Mutating a nanobody against a Burkholderiales GTP-binding protein

The target, a GTP-binding protein from Burkholderiales: MELLNHDLTHEFPQYLGKMSGLKASDAHFSTLCERYDAHNHTITQYEQGKTAIADDALEVMKKERLELKDAIYQLLKAD

The starting nanobody, numbered sequentially along the chain: QVQLQESGGGLVQPGGSLRLSCAASGFTFDDYSMYWVRQAPEKGLEWVSTINWFLGIIYYKDSVKGRFTVSRDNAKNTLYLQMNSLKPEDAAQYYCAKLDYDYDPSYGGLPVFHYRGQGTQVTVSS

This is the structural model for those sequences.
Amino acid sequence: MELLNHDLTHEFPQYLGKMSGLKASDAHFSTLCERYDAHNHTITQYEQGKTAIADDALEVMKKERLELKDAIYQLLKAD
Amino acid sequence: QVQLQESGGGLVQPGGSLRLSCAASGFTFDDYSMYWVRQAPEKGLEWVSTINWFLGIIYYKDSVKGRFTVSRDNAKNTLYLQMNSLKPEDAAQYYCAKLDYDYDPSYGGLPVFHYRGQGTQVTVSS
Repeated sequence: MELLNHDLTHEFPQYLGKMSGLKASDAHFSTLCERYDAHNHTITQYEQGKTAIADDALEVMKKERLELKDAIYQLLKAD
Repeated sequence: QVQLQESGGGLVQPGGSLRLSCAASGFTFDDYSMYWVRQAPEKGLEWVSTINWFLGIIYYKDSVKGRFTVSRDNAKNTLYLQMNSLKPEDAAQYYCAKLDYDYDPSYGGLPVFHYRGQGTQVTVSS
């Protein structure tokens, strides 16, 4: 759990060029990335102790971040 | 503006059932994960269930698994919670909520609970 940087560029370093292209050309992909970034930002703020949170709510947000990551990955690995 | 209105609460005996509804307006309902949370007297908010927007995956708090079922009707902008086999510990004010993707956590709130209705009371007689 000591890896605090879950930015998409750190999760998918092999796909940086493709991510940039898909964000520009595919609105669905861009929305997934924006939602991932929002979840990740909120999780990071809570884990750094900047706001109060219930443990159950944080765990749901982490599960949703993982689901977004998996959806992004499926689009990145296609062709 | 975001508006959420819960309904369907009431008084039931242990083992009884209730179906809660949450009418939503002011946002594109289909594009958001929706949450059920509850608050018993003098307790904090407790997460109950989530249904996500992009995969339809459903999560439940362990203590309600098998008894509660969340669903959504995107055509009616409505979120539902079917509660079966109700127990005294389920008694609480129930709220639906959505995640605010533009919410700034520096305001000190929990984002997933920032937009919620006024709630609907579930009372289980013991």

All structures and binding outcomes here were computed rather than measured.

1. N52H/Y59E/G108L sent computed binding down from the starting design. The binder's CDR2 residues N52 and Y59 had hydrogen-bonded to target E67, while G108 had no steady contact. A glutamate at 59 may have repelled E67, but the variant could not be placed reliably, so its new contacts were unknown.

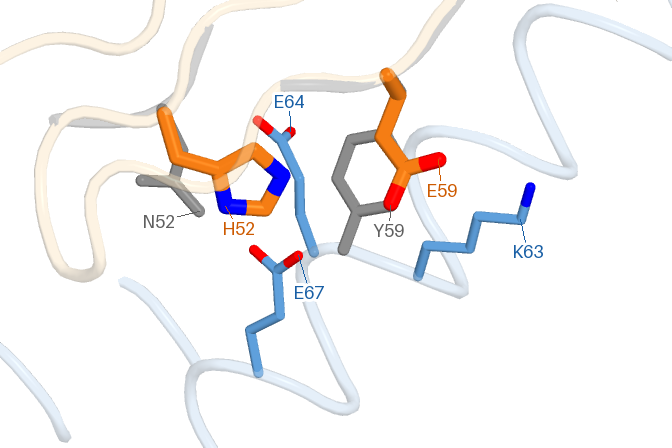
Y59E and N52H laid onto the earlier pose near target K63, E64 and E67, with old side chains gray, new ones orange and target residues blue. Dashes in these pictures mark polar contacts in a single prediction; the discussion ignores those that don't recur across predictions.

2. With Y32E/N52K, computed binding went down. Binder Y32 had only grazed target R35, and N52 had bonded to target E67. Both new charges looked complementary to those neighbors, yet no dependable complex emerged, suggesting that charge matching alone was not enough.

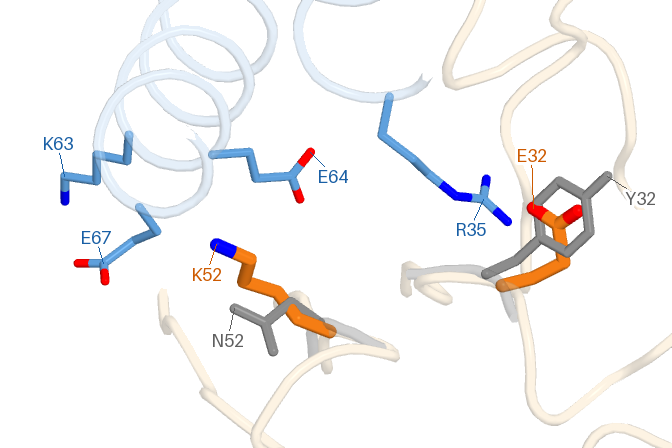
N52K and Y32E with target R35, K63, E64 and E67.

3. Computed binding fell for F54D/P111T/V112A, and the binding mode was uncertain. Binder F54 had rested against target L32, E67 and L68, P111 had met target Y46, and V112 had brushed target A57. Putting aspartate among leucines and beside a glutamate was a plausible cause, though the CDR3 mutations could have contributed.

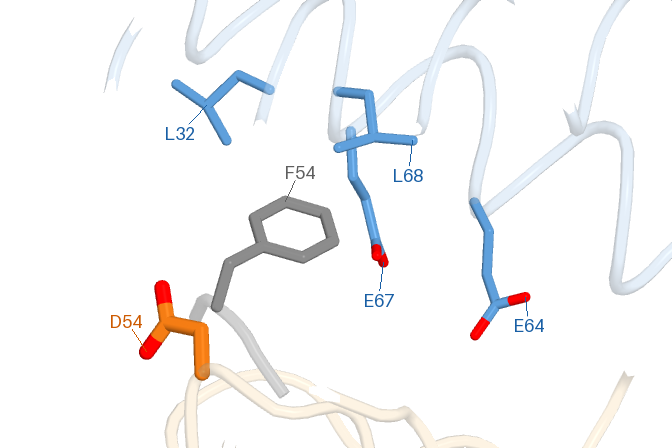
F54D laid onto the earlier pose, with target L32, E64, E67 and L68.

4. F54S/D102G/F113L lowered computed binding and left no clear placement. Serine probably could not cover target L32 and L68 as the binder's phenylalanine had. The design also replaced F113, which had lain against target A57, and put a potentially loosening glycine into CDR3, where D102 had made no lasting contact.

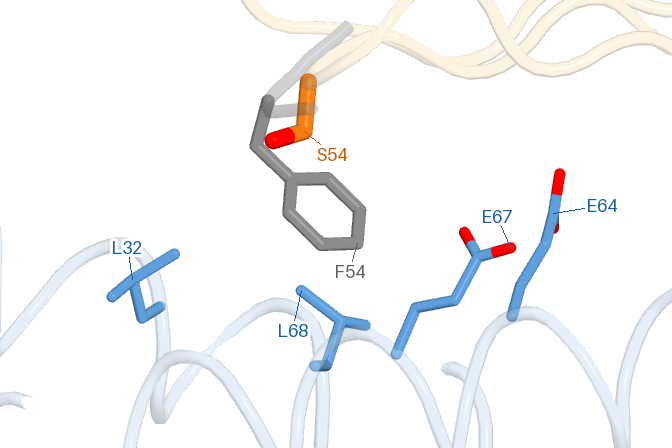
F54S beside target L32, E64, E67 and L68.

5. For F54S/D102G/L110I, computed binding dropped, again without a trustworthy pose. Binder F113 was retained this time, while L110, which had touched target I53, became its beta-branched isomer. The repeated loss pointed toward the shared F54S/D102G pair without separating its members.

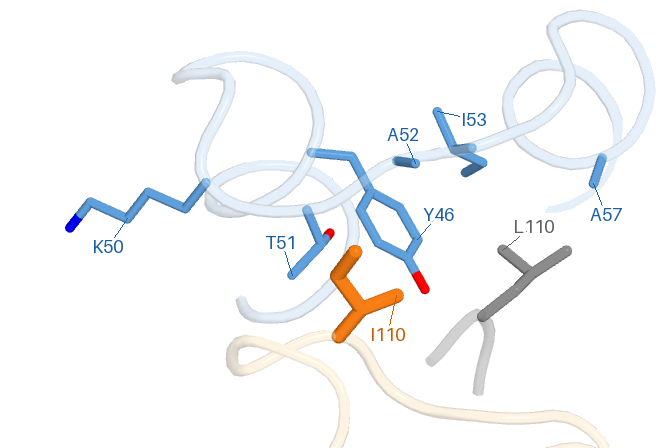
L110I laid onto the earlier pose near target Y46, I53 and A57.

6. S33V/Y59F/Y101W took computed binding down. It removed the hydroxyls of binder S33 and Y59, residues that had hydrogen-bonded to target E64 and E67 respectively, and enlarged the ring lying on target R35, A38 and H39. Lost bonds or crowding could have been responsible, but the model was too uncertain to tell.

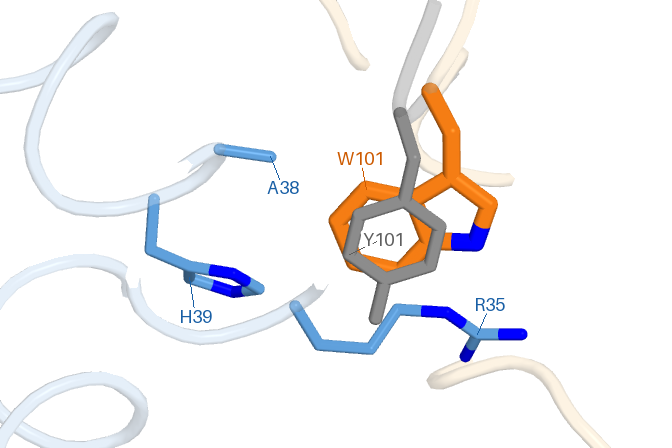
Y101W laid onto the earlier pose, with target R35, A38 and H39.

7. After W53E/F54D, computed binding declined. The binder's adjacent CDR2 aromatics had together covered target T31, L32, R35, E67 and L68, and their replacements found no settled position. Burying carboxylates against leucines is costly, which probably outweighed any attraction to target R35.

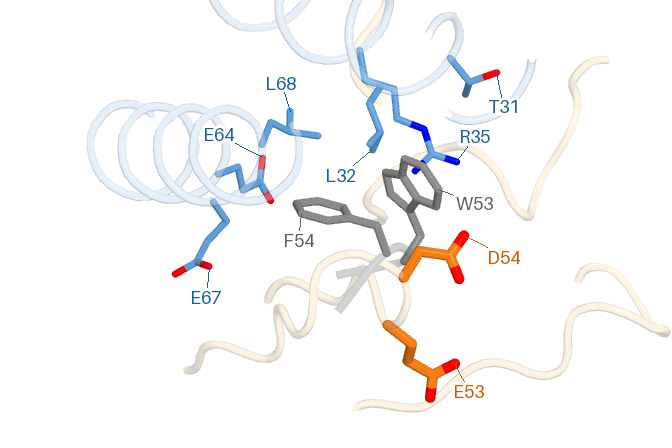
F54D and W53E with target T31, L32, R35, E67 and L68.

8. Computed binding went down with T50I/Y59D/L99Q. Binder T50 had sat against target V60, Y59 against target K63 and E67, and L99 against target H39. The new contacts were unresolved, although a short, acidic side chain at 59 seemed a poor substitute for a tyrosine donating a hydrogen bond to glutamate.

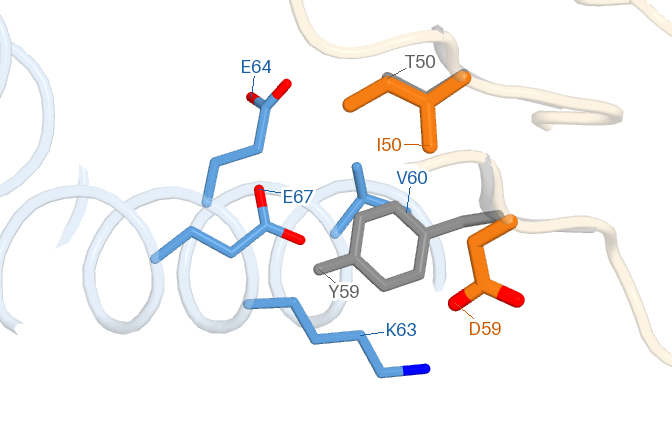
Y59D and T50I laid onto the earlier pose near target V60, K63, E64 and E67.

9. S33H/I57N left computed binding about level. Binder H33 leaned on target E64 in place of serine's hydrogen bond, while N57 kept the contact with target E67 and added a hydrogen bond to it. Elsewhere, binder Y32 settled against target R35 and binder T50 lost target V60. Gains and losses may have cancelled, and the starting design remained the current lead.

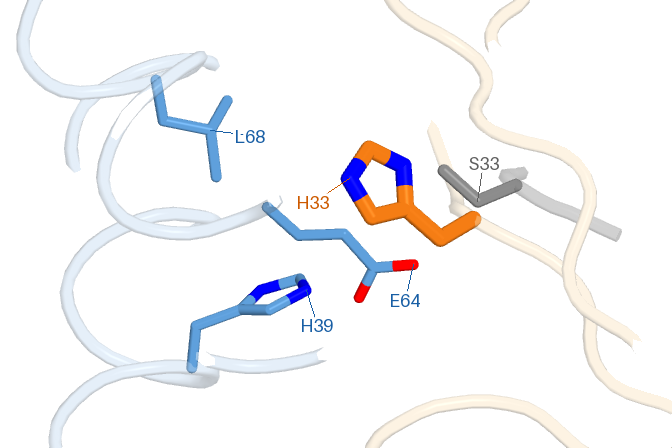
S33H with target H39, E64 and L68.

10. L55F/Y59V/G109S reduced computed binding, with no convincing complex. Binder L55 and G109 had only skimmed target E67 and Y46 respectively, so Y59 had the most contact to lose. Valine lacks both the ring that had lain along target K63 and the hydroxyl suited to target E67, making it a reasonable suspect.

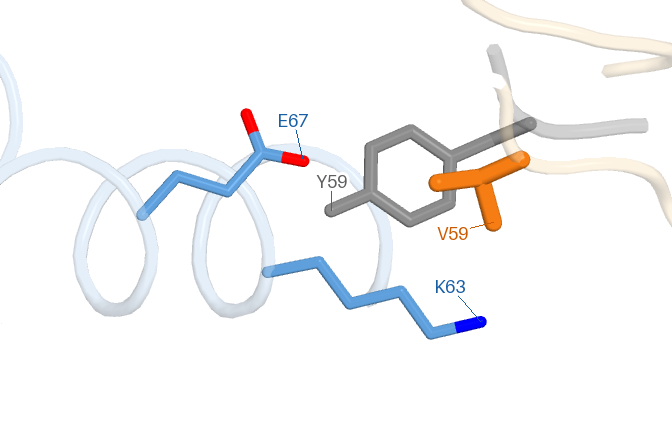
Y59V beside target K63 and E67.

11. With Y101D/V112L, computed binding fell. In the binder's CDR3, Y101 had spanned target R35, A38 and H39, whereas V112 had hardly reached target A57. No reliable pose was found, but aspartate was presumably too small to cover that stretch of helix, even with an arginine nearby.

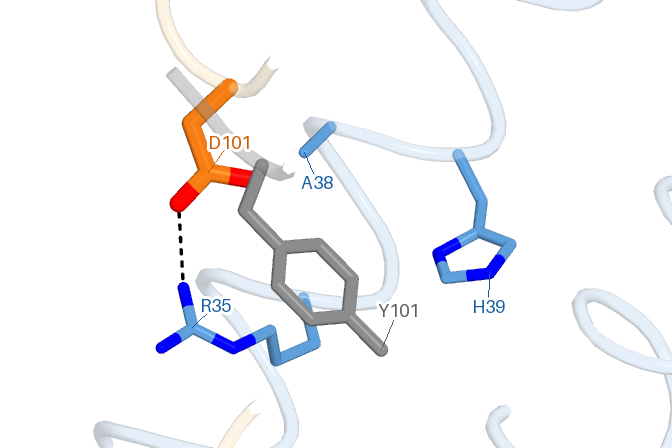
Y101D with target R35, A38 and H39.

12. D30S/N52S/P111F sent computed binding up. Binder S52 preserved the hydrogen bond to target E67, F111 lay against target T42 whereas proline had met target Y46, and position 30 still had no steady partner. Binder Y101 gained a hydrogen bond to target H39, though binder F54 slipped off target E67 and L68. A better-seated CDR3 may have explained the gain, but no mutation was tested alone. All three were carried forward in the current lead.

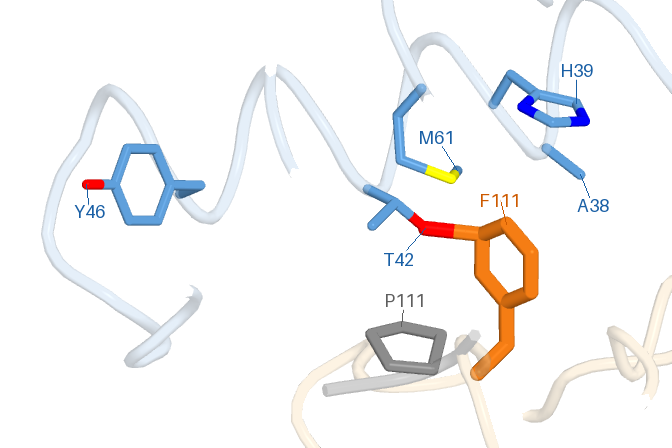
P111F among target A38, H39, T42, Y46 and M61.

13. S52H/Y59D/F111S brought computed binding down from the current lead. Binder H52 pressed on target K63 and E67, and D59 formed a salt bridge with that lysine, but neither kept its hydrogen bond to E67. Binder S111 merely brushed target Y46. The pose shifted, pulling binder W53 off target R35 and binder F54 off target L32. New contacts, including a bond from W53 to target E64, apparently did not compensate.

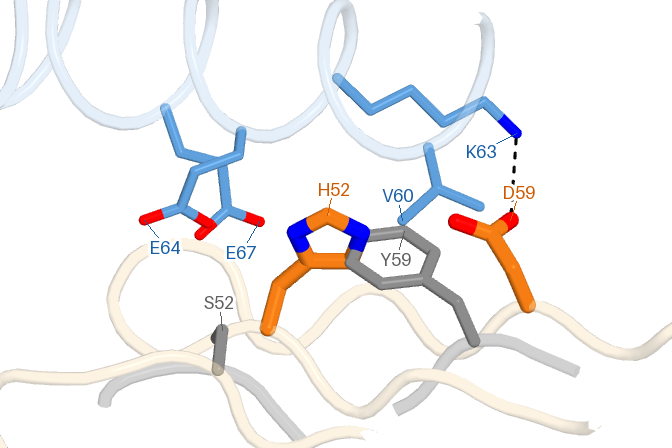
S52H and Y59D with target V60, K63, E64 and E67.

14. Computed binding dropped steeply for S33M/Y59R/Y101N. The replaced binder residues had hydrogen-bonded to target E64, E67 and H39 respectively, and the tyrosines had also supplied broad packing surfaces. Disturbing every CDR at once may have been why no credible arrangement remained.

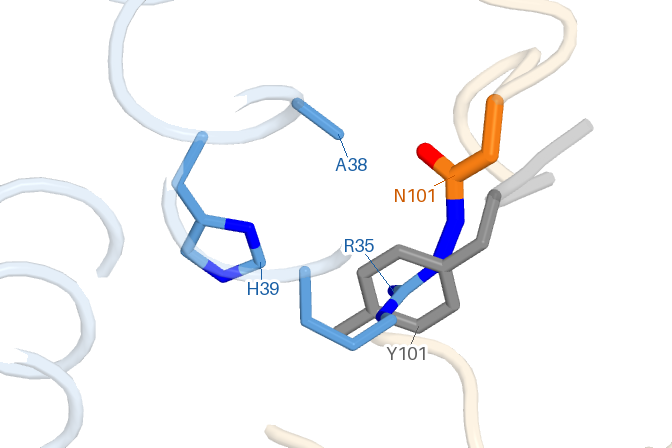
Y101N beside target R35, A38 and H39.

15. S33T/F111P drove computed binding far down and left the pose undetermined. Restoring proline removed the binder ring that had met target T42. Threonine kept a hydroxyl for target E64, but its extra methyl might have spoiled the geometry. Since histidine at 33 had been tolerated in design 9, size alone was an unlikely explanation.

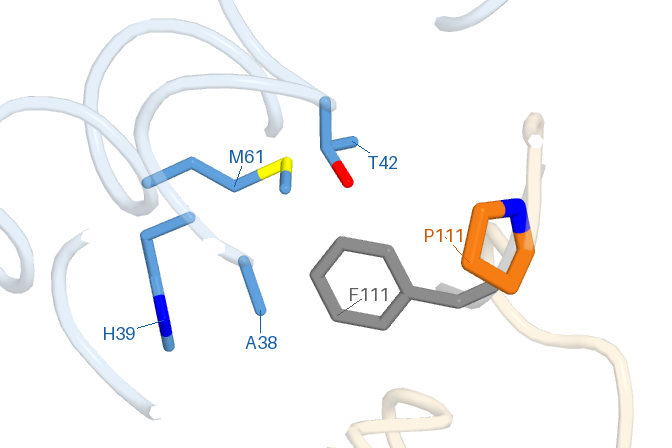
F111P with target A38, H39, T42 and M61.

16. With D31E/F54L, computed binding went up sharply. Binder E31 retained the hydrogen bond to target R35, made through the backbone. F54 had been touching target L32 and A71, whereas L54 reached target L32, E67 and L68, recovering contacts lost in design 12. Leucine may have fitted this patch better than the flat ring, although a contribution from E31 could not be excluded. Both mutations were carried into the current lead.

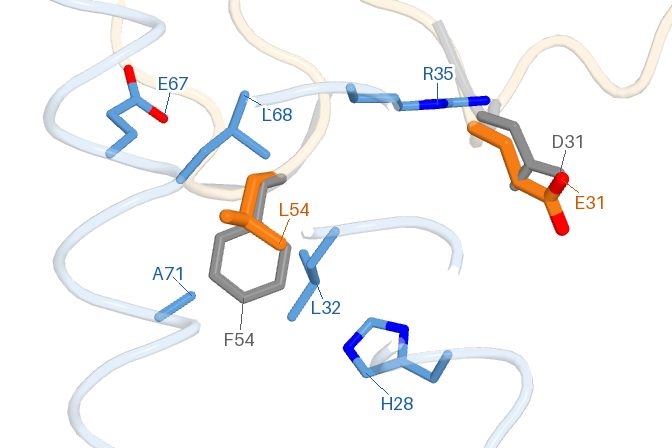
F54L and D31E with target L32, R35, E67, L68 and A71.

17. S33R/I57S/V112I cut computed binding heavily, and the nanobody could not be confidently positioned. Binder S33 had bonded to target E64, I57 had rested on target E67, and V112 had come to lie against target M61. Arginine may have been too long to exploit the nearby acid, while serine at 57 offered less packing surface.

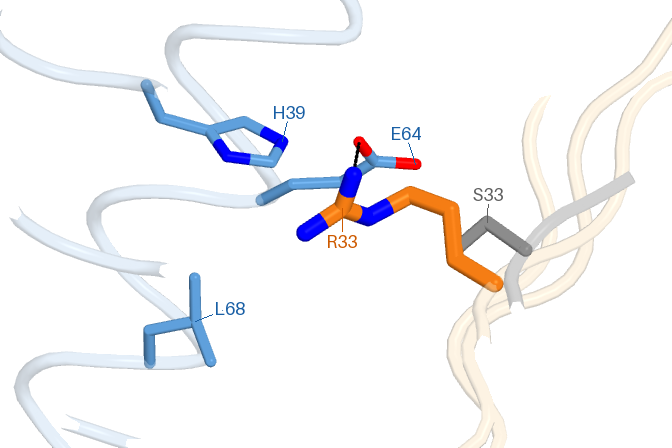
S33R near target H39, E64 and L68.

18. For W53S/L54N/F111W, computed binding went down by a wide margin, with no well-defined complex. Smaller or more polar side chains replaced binder W53 and L54, probably uncovering target L32 and L68. Binder F111, by then against target M61, also grew into a tryptophan that may not have fitted.

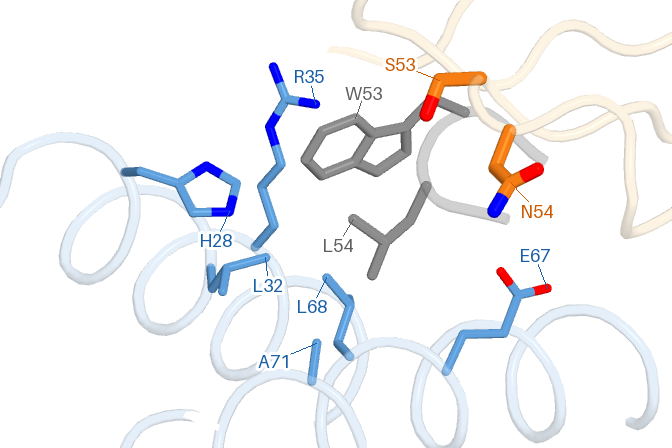
L54N and W53S laid onto the earlier pose near target L32, R35, E67 and L68.

Design 16, carrying D30S/D31E/N52S/F54L/P111F, was the best overall. Its computed binding was far above that of the start, and its interface was predicted with moderate confidence.

Its sequence: QVQLQESGGGLVQPGGSLRLSCAASGFTFSEYSMYWVRQAPEKGLEWVSTISWLLGIIYYKDSVKGRFTVSRDNAKNTLYLQMNSLKPEDAAQYYCAKLDYDYDPSYGGLFVFHYRGQGTQVTVSS

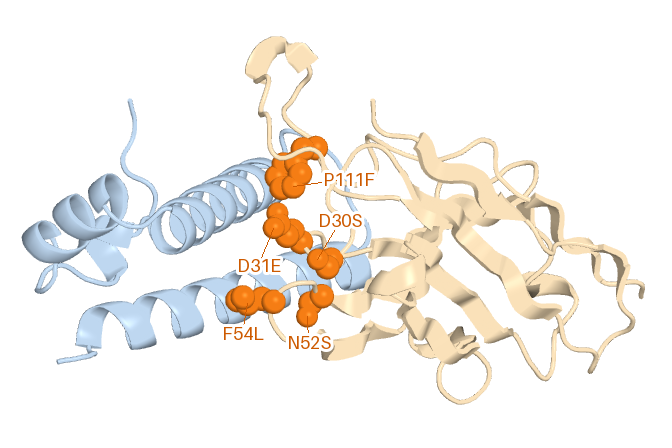
The whole final complex, with the target pale blue, the binder pale orange and side chains that differ from the start as orange spheres.

Against this helical surface, the predictions favored hydrophobic cover next to neutral hydrogen-bond donors. Binder W53 and L54 covered the patch around target L32 and L68. Binder S33 and Y35 bonded to target E64, and binder S52 and Y59 to target E67. In CDR3, the favored residues were tyrosine at 101, along target R35, A38 and H39, and phenylalanine at 111, finally against target M61. The untested framework residues W47 and K61 supplied packing around target V60 and a salt bridge to target D56 respectively.

The predictions disfavored designs with small polar or acidic residues at binder positions 53, 54 or 101, bulky residues at 52, or any of the replacements tried for Y59, even where a new charge looked complementary. Because mutations always came in groups, these preferences remained inferences about individual positions.